# A nanobody against a Rhizoctonia solani DRBM domain-containing protein

Let us begin with the two sequences. Our target was a DRBM domain-containing protein from Rhizoctonia solani, or possibly one domain of it: MTDSEFNRRPGGYRFPAFTSPAHTWSSVVQEWADRKRIHIDFRIYESGPPHALTFTAIPSINGVLHPEYQGVGSNVRVAKNQASERIGHSGHC

Our starting binder was a nanobody of 113 residues: QVQLQESGGGLVQAGGSLRLSCAASGNIDVRYSMGWYRQAPGKEREFVAAILKGGSIDYADSVKGRFTISRDNAKNTVYLQMNSLKPEDTAVYYCASLRYGYWGQGTQVTVSS

The predicted pose of the binder on its target:
Amino acid sequence: MTDSEFNRRPGGYRFPAFTSPAHTWSSVVQEWADRKRIHIDFRIYESGPPHALTFTAIPSINGVLHPEYQGVGSNVRVAKNQASERIGHSGHC
Amino acid sequence: QVQLQESGGGLVQAGGSLRLSCAASGNIDVRYSMGWYRQAPGKEREFVAAILKGGSIDYADSVKGRFTISRDNAKNTVYLQMNSLKPEDTAVYYCASLRYGYWGQGTQVTVSS
């Protein structure tokens, strides 16, 4: 467990229902971050053979890297979305 | 909005050549890993060629020595030069941005015997 201000937050944010194509974990977690004045970015790594590249997105929350919330996918959008889902389910939003 | 647009497909006799182009726009930067794939009727889409962020290039065994992938960063465009074409190369060819997960609509290549 990363020692961070985020991991000490009490949580309790209610995410909206996913009722449109604009509602992804990436979009709803970014909206939460904007409302709370929290900066999120991602370090992106690619690995694997050219025909099956895998992307890993490790979130940085207010400058603190959180490998425990990393996402993996066939492209950066999928990887970031999985990472955002893990942030959203962390209990600290 | 279309972010990858293939062109250059067509009908060609066996032994001939075609050059496919893939123009990228929007947030797609062809300096990141880009690839060409193809899908023949009734078959799964298969890998043809890729050029990685670092410049490394790889080809499917079936096209090695006949096909060449390249890119022009200034034009934000990727190319596939296809030489010594065979009827089994007949397929819809797709350009893909692997980093961003975008695919073009495809261009038909038909190689007659």

The site to keep in mind comprised target Ile44, Glu46 and Phe55 in strands, Val76 and Arg77 in a helix, and Pro50, His51, Leu53, Ser74 and Asn75 in loops. Residues are numbered sequentially along each chain, without an antibody scheme. Every structure and binding outcome I describe was predicted by computer, and none was measured.

A script chose the mutations, all in the nanobody, and made each variant from the best design so far, which I will call the incumbent.

## The binding loops

The first variant, Leu52Ile+Arg99Ile, reduced predicted binding. It reshaped a hydrophobic side chain in CDR2 and removed a positive charge from CDR3. Neither the starting design nor this variant could be placed reliably on the target, so contacts offered no explanation.

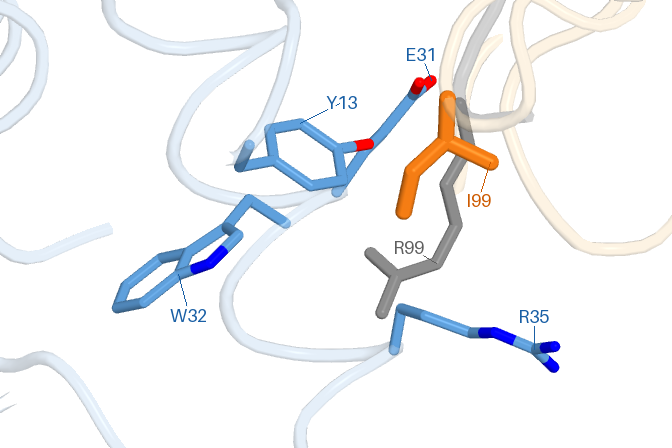
Arg99Ile near target Tyr13, Glu31, Trp32 and Arg35, with the old binder laid onto the new pose, the old side chain gray, the new one orange and target residues blue. Dashes in these pictures mark polar contacts in a single prediction; the text follows the consensus of the predictions, so the two can differ.

Ser33Lys+Asp58Pro also lowered predicted binding. CDR1 received a long, charged side chain and CDR2 a proline, which restricts the backbone. The pose remained uncertain, and the two effects could not be separated.

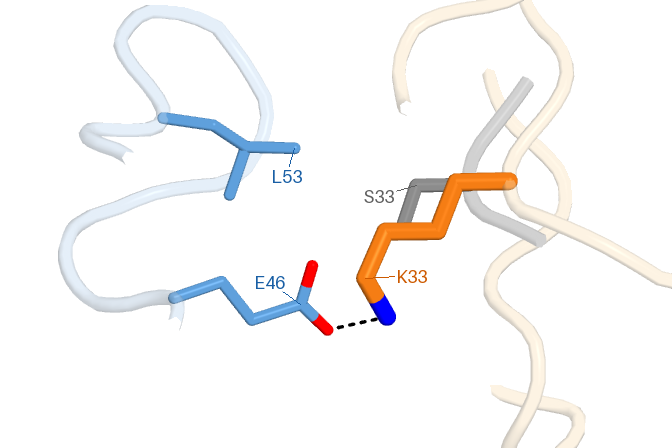
Ser33Lys beside target Glu46 and Leu53.

With Arg99Lys alone, predicted binding was reduced. Lysine kept the positive charge but lacked arginine's flat guanidinium group. That suggested that more than charge mattered here, although there was no dependable pose to check it against.

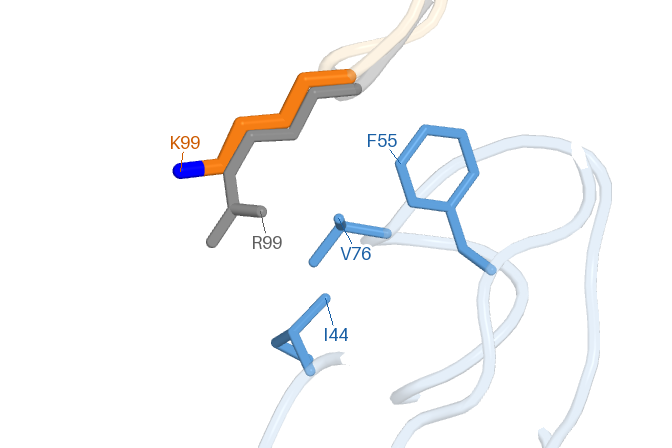
Arg99Lys with target Ile44, Phe55 and Val76.

Next came Asp58Phe+Leu98Phe, and predicted binding fell. Adding an aromatic ring to both CDR2 and CDR3 supplied more hydrophobic surface, yet the nanobody still found no clear position on the target.

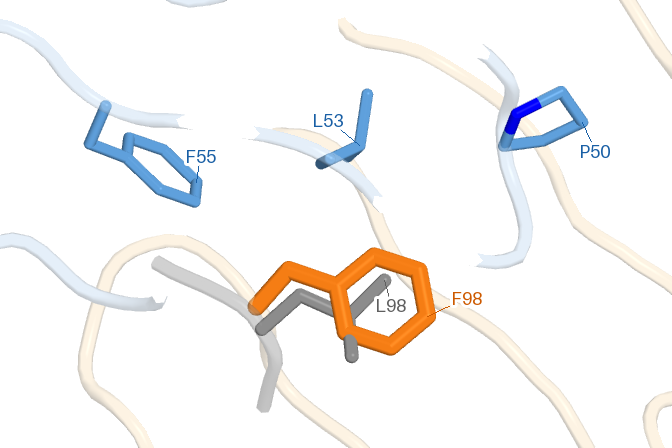
Leu98Phe near target Pro50, Leu53 and Phe55.

Gly101Pro reduced predicted binding as well. Exchanging the most flexible residue for the most constrained may have limited the shapes open to CDR3, but the complex was too uncertain to tell. The starting design remained the incumbent.

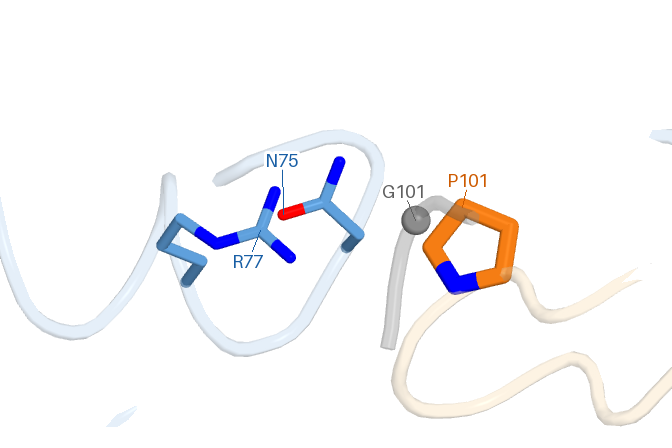
Gly101Pro beside target Asn75 and Arg77.

Ser56Lys+Tyr100Leu improved predicted binding and became the incumbent. Now we had a pose reliable enough to read. In CDR2, Lys56 grazed target Pro50, while in CDR3 the backbone of Leu100 formed a hydrogen bond to target Arg77. Such a bond does not require leucine in particular, so any benefit of that side chain may have been indirect, perhaps through the shape of the loop. Because the mutations arrived together, neither could take the credit.

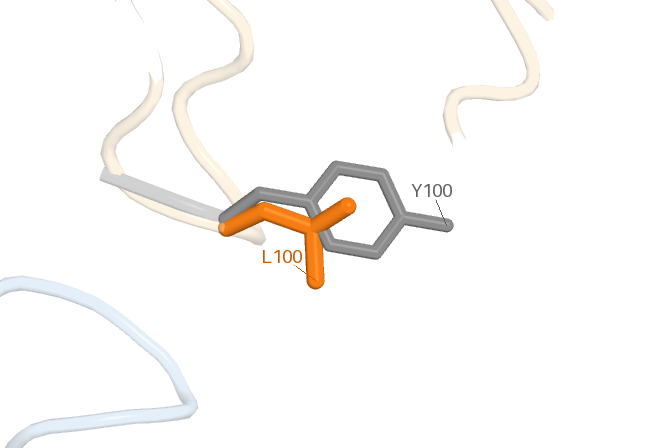
Tyr100Leu, with no target residue near enough to be drawn.

## Along the target's strands and helix

On this new background, Lys53Pro+Arg99Lys greatly reduced predicted binding. In the incumbent, Lys53 only brushed target Glu46, whereas Arg99 lay against target Phe55 and Val76 and shared a backbone-to-backbone hydrogen bond with that valine. The variant had no well-defined pose. Arg99Lys had already been unfavorable alone, but the proline could also have distorted CDR2.

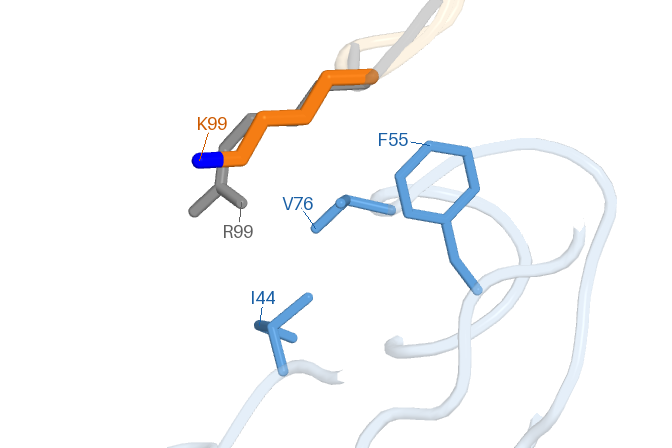
Arg99Lys shown with target Ile44, Phe55 and Val76.

Predicted binding dropped sharply with Gly101Ser. The glycine had made only glancing contact with target Asn75 and Arg77, yet adding even this small side chain left the pose uncertain. I would infer that there was little room here, or that CDR3 needed backbone angles that glycine adopts most easily.

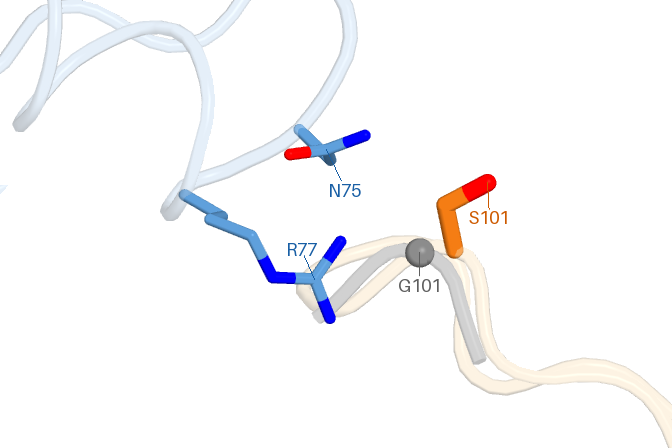
Gly101Ser next to target Asn75 and Arg77.

Gly101Ile likewise brought a large reduction in predicted binding. With a bulky, branched residue where glycine had skirted target Asn75 and Arg77, the nanobody could no longer be placed with confidence. Polar and hydrophobic replacements had now fared alike, which pointed toward size or backbone geometry.

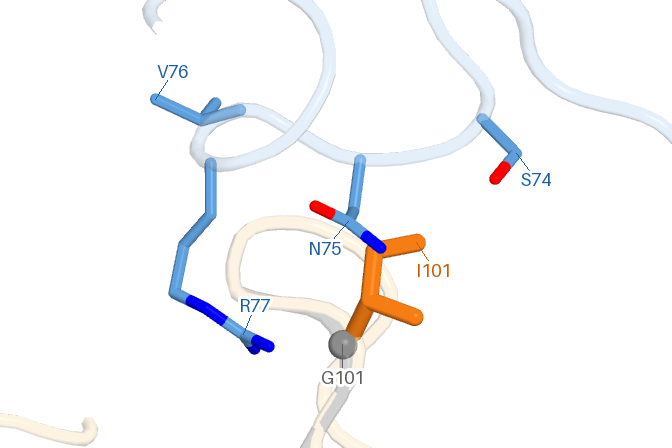
Gly101Ile, with the variant laid onto the earlier design's pose, near target Ser74, Asn75, Val76 and Arg77.

In CDR1, Ser33Leu strongly reduced predicted binding. Ser33 had formed a hydrogen bond with target Glu46, and no reliable pose survived its replacement. A small hydroxyl group is a natural partner for a carboxylate, so leucine probably both removed that partner and crowded the acid with nonpolar atoms.

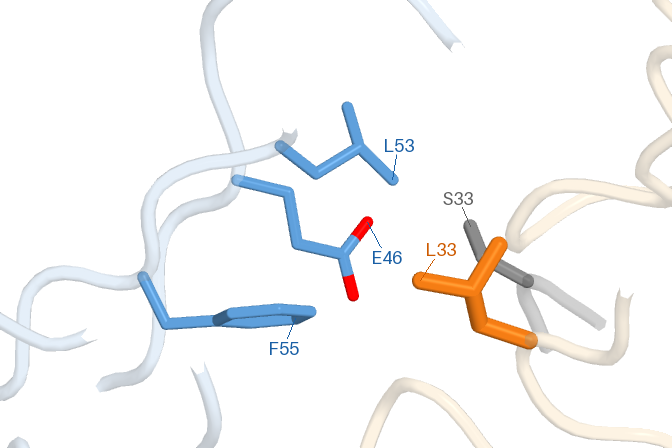
Ser33Leu among target Glu46, Leu53 and Phe55.

In CDR2, Leu52Phe left predicted binding much reduced. Leu52 had nestled against target Pro50 and Leu53, while the variant's placement was uncertain. Both side chains are hydrophobic, so the likely difficulty was shape, with a broad, rigid ring fitting poorly in leucine's space.

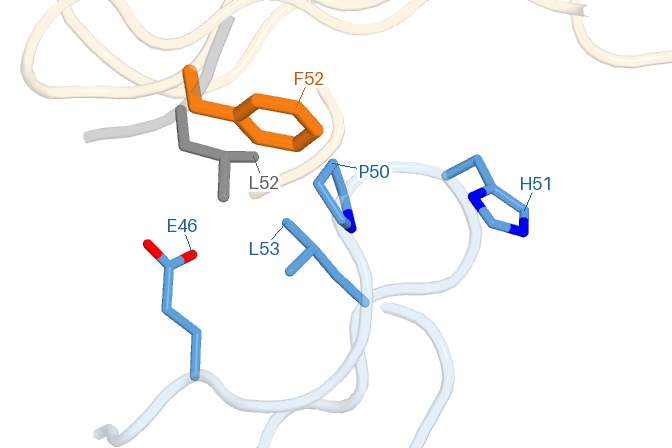
Leu52Phe with target Glu46, Pro50, His51 and Leu53.

Back in CDR3, Arg99Tyr greatly improved predicted binding and was carried forward. Tyrosine preserved arginine's packing against target Phe55 and Val76, along with the main-chain hydrogen bond to that valine, and it also reached target Ile44. Notice that these target side chains are all hydrophobic. An aromatic ring plausibly covered the patch more fully, while avoiding the cost of holding a charge against it.

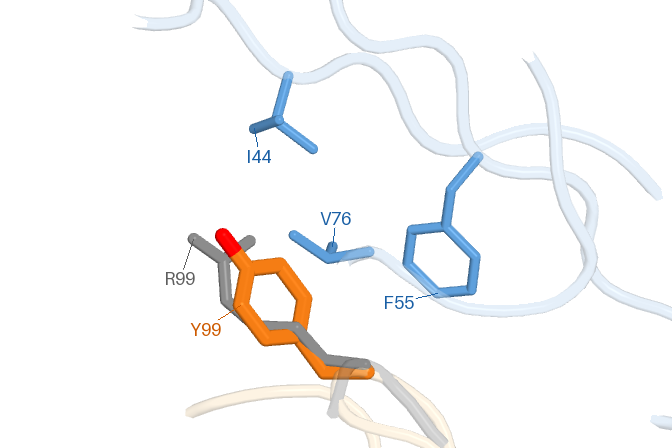
Arg99Tyr with target Ile44, Phe55 and Val76.

Ser33Met+Gly101Gln, made on the Tyr99 incumbent, cut predicted binding steeply. It replaced both the serine bonded to target Glu46 and the glycine lying beside target Asn75 and Arg77, and the pose became unreliable. Larger residues had been unfavorable at each position separately, so either mutation might have been enough.

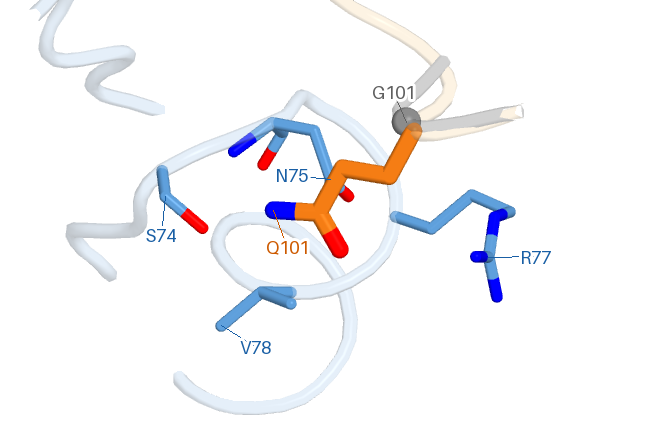
Gly101Gln, with the variant laid onto the earlier design's pose, near target Ser74, Asn75, Arg77 and Val78.

Lys53Arg left predicted binding essentially unchanged, and the incumbent kept its lysine. Each side chain made only marginal contact with target Glu46. You might expect a salt bridge from a basic residue near an acid, but neither model showed one, which may explain why the exchange mattered so little.

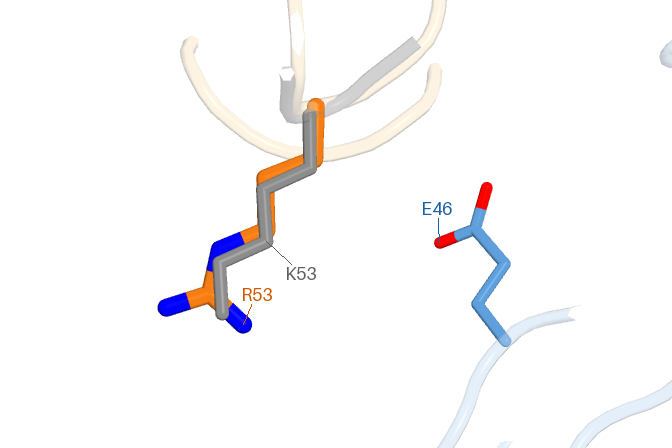
Lys53Arg beside target Glu46.

## Around the target's Pro50 loop

With Ile57Thr+Leu98Phe, predicted binding was greatly reduced. Ile57 had no consistent contact with the target, whereas Leu98 had rested on target Leu53, and the variant lacked a clear pose. It is tempting to blame crowding by the ring, but Leu98Phe was never tried alone, and Ile57 could have been supporting CDR2 from within the nanobody.

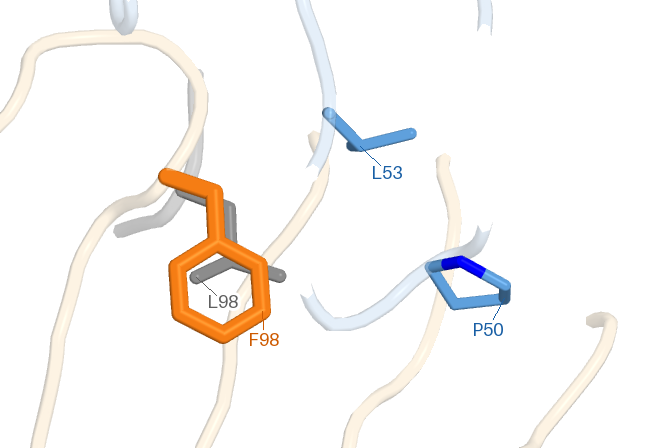
Leu98Phe beside target Pro50 and Leu53.

Asp58Phe, this time by itself, reduced predicted binding. The phenylalanine sat against target Pro50 as the aspartate had, but binder Leu52 lost its own packing on that proline. Aromatic rings often pair well with proline, yet here the added bulk seemed to disturb a neighbor's fit.

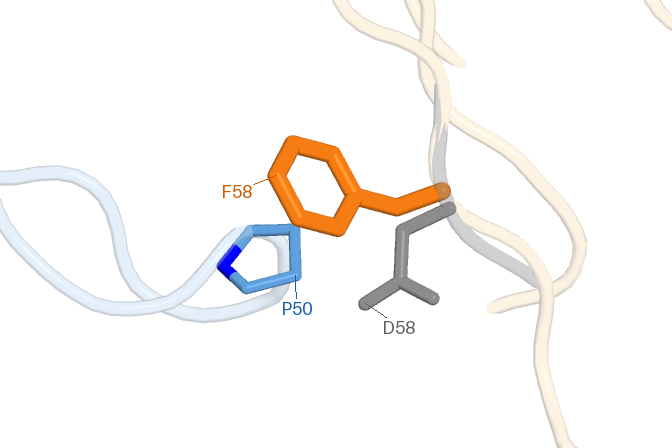
Asp58Phe next to target Pro50.

Asp58Gly, at the same position, produced a large improvement in predicted binding and joined the incumbent. Glycine scarcely reached target Pro50, where aspartate had packed, but binder Lys56 now settled against that proline. Removing the side chain may have let CDR2 sit more snugly around the target loop, a reading that also fits the phenylalanine result. Added flexibility or the loss of a negative charge could have contributed too. The lesson is to look at what the neighbors gain when a residue gives up contact.

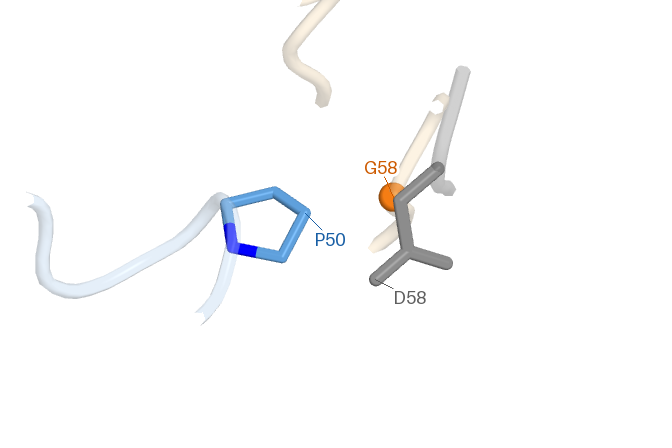
Asp58Gly next to target Pro50.

Tyr99Ser+Leu100Tyr sharply reduced predicted binding. Tyr99 had covered target Ile44, Phe55 and Val76, and the Leu100 backbone had bonded to target Arg77. After the change, no pose could be trusted. Serine was probably too small to span the hydrophobic patch, and restoring the original tyrosine next door did not compensate and may have added to the loss.

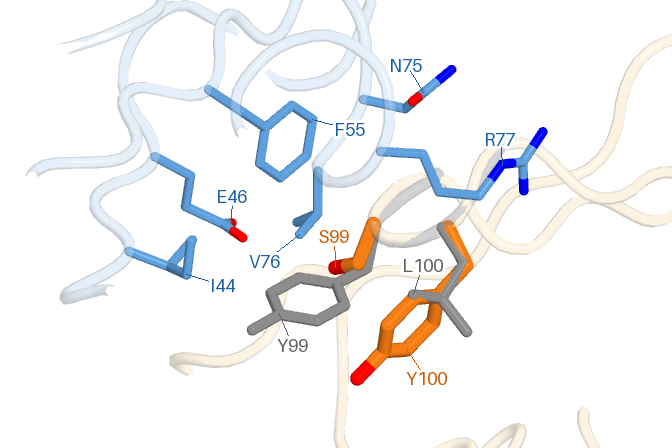
Tyr99Ser+Leu100Tyr with target Ile44, Glu46, Phe55, Asn75, Val76 and Arg77.

For Leu98Lys+Tyr99Arg, predicted binding fell far below the incumbent's, although the pose remained readable. Lys98 still lay on target Leu53, and Arg99 retained the packing on target Phe55 and Val76 and the backbone hydrogen bond. However, position 99 no longer packed on target Ile44, and binder Tyr102 lost its packing on target Arg77. Undoing the favorable Arg99Tyr mutation probably explained much of this. A charge beside target Leu53 may also have been costly, but that was not tested separately.

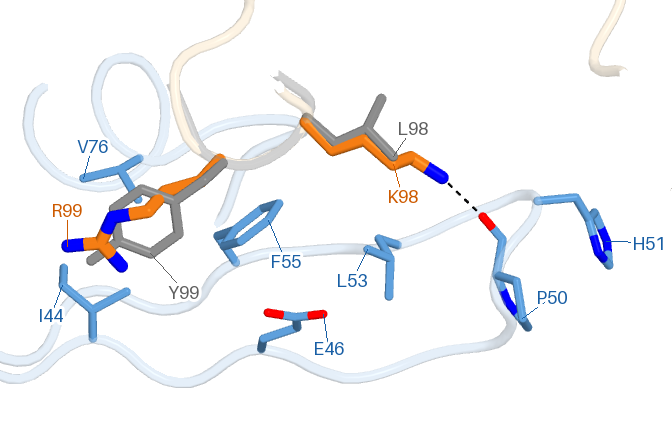
Leu98Lys+Tyr99Arg among target Ile44, Glu46, Pro50, His51, Leu53, Phe55 and Val76.

## The whole interface

The best design overall carried Ser56Lys+Asp58Gly+Arg99Tyr+Tyr100Leu. Its interface was modelled with confidence, and its predicted binding was greatly improved over the start.

Here is its sequence: QVQLQESGGGLVQAGGSLRLSCAASGNIDVRYSMGWYRQAPGKEREFVAAILKGGKIGYADSVKGRFTISRDNAKNTVYLQMNSLKPEDTAVYYCASLYLGYWGQGTQVTVSS

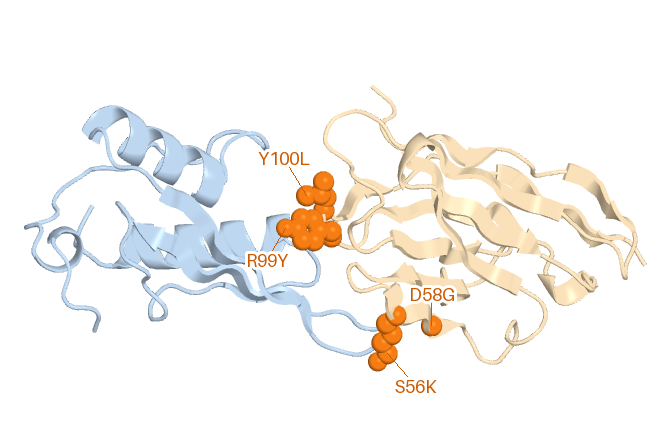
The whole final complex, with the target pale blue, the binder pale orange and the side chains that differ from the start as orange spheres.

So what did this target want from a binder? In CDR3, the predictions favored tyrosine at position 99, with its ring over target Ile44, Phe55 and Val76 and its backbone bonded to that valine. Alongside it, Leu98 supplied hydrophobic contact with target Leu53. Target Arg77 was held by hydrogen bonds to the backbones of binder Leu100 and Gly101, and by packing from binder Tyr102.

Around target Pro50, the predictions favored a close fit from binder Ala50, Leu52 and Lys56, with glycine leaving room at position 58. Binder Leu52 also met target Leu53, and Phe47 in the nanobody framework lay against target Pro50 and His51. Opposite target Glu46, the preference was for a small hydrogen-bonding residue, binder Ser33. Bear in mind that binder Phe47, Ala50 and Tyr102 were never varied, and that Lys56 and Leu100 were favored only as a pair.

The predictions accepted either lysine or arginine at binder position 53. They argued against bulk at 33, phenylalanine at 52 or 58, a positive charge in place of the ring at 99, and every replacement tried for Gly101. What they favored was an aromatic ring on the target's hydrophobic patch, with small residues kept where the two proteins appeared to need room.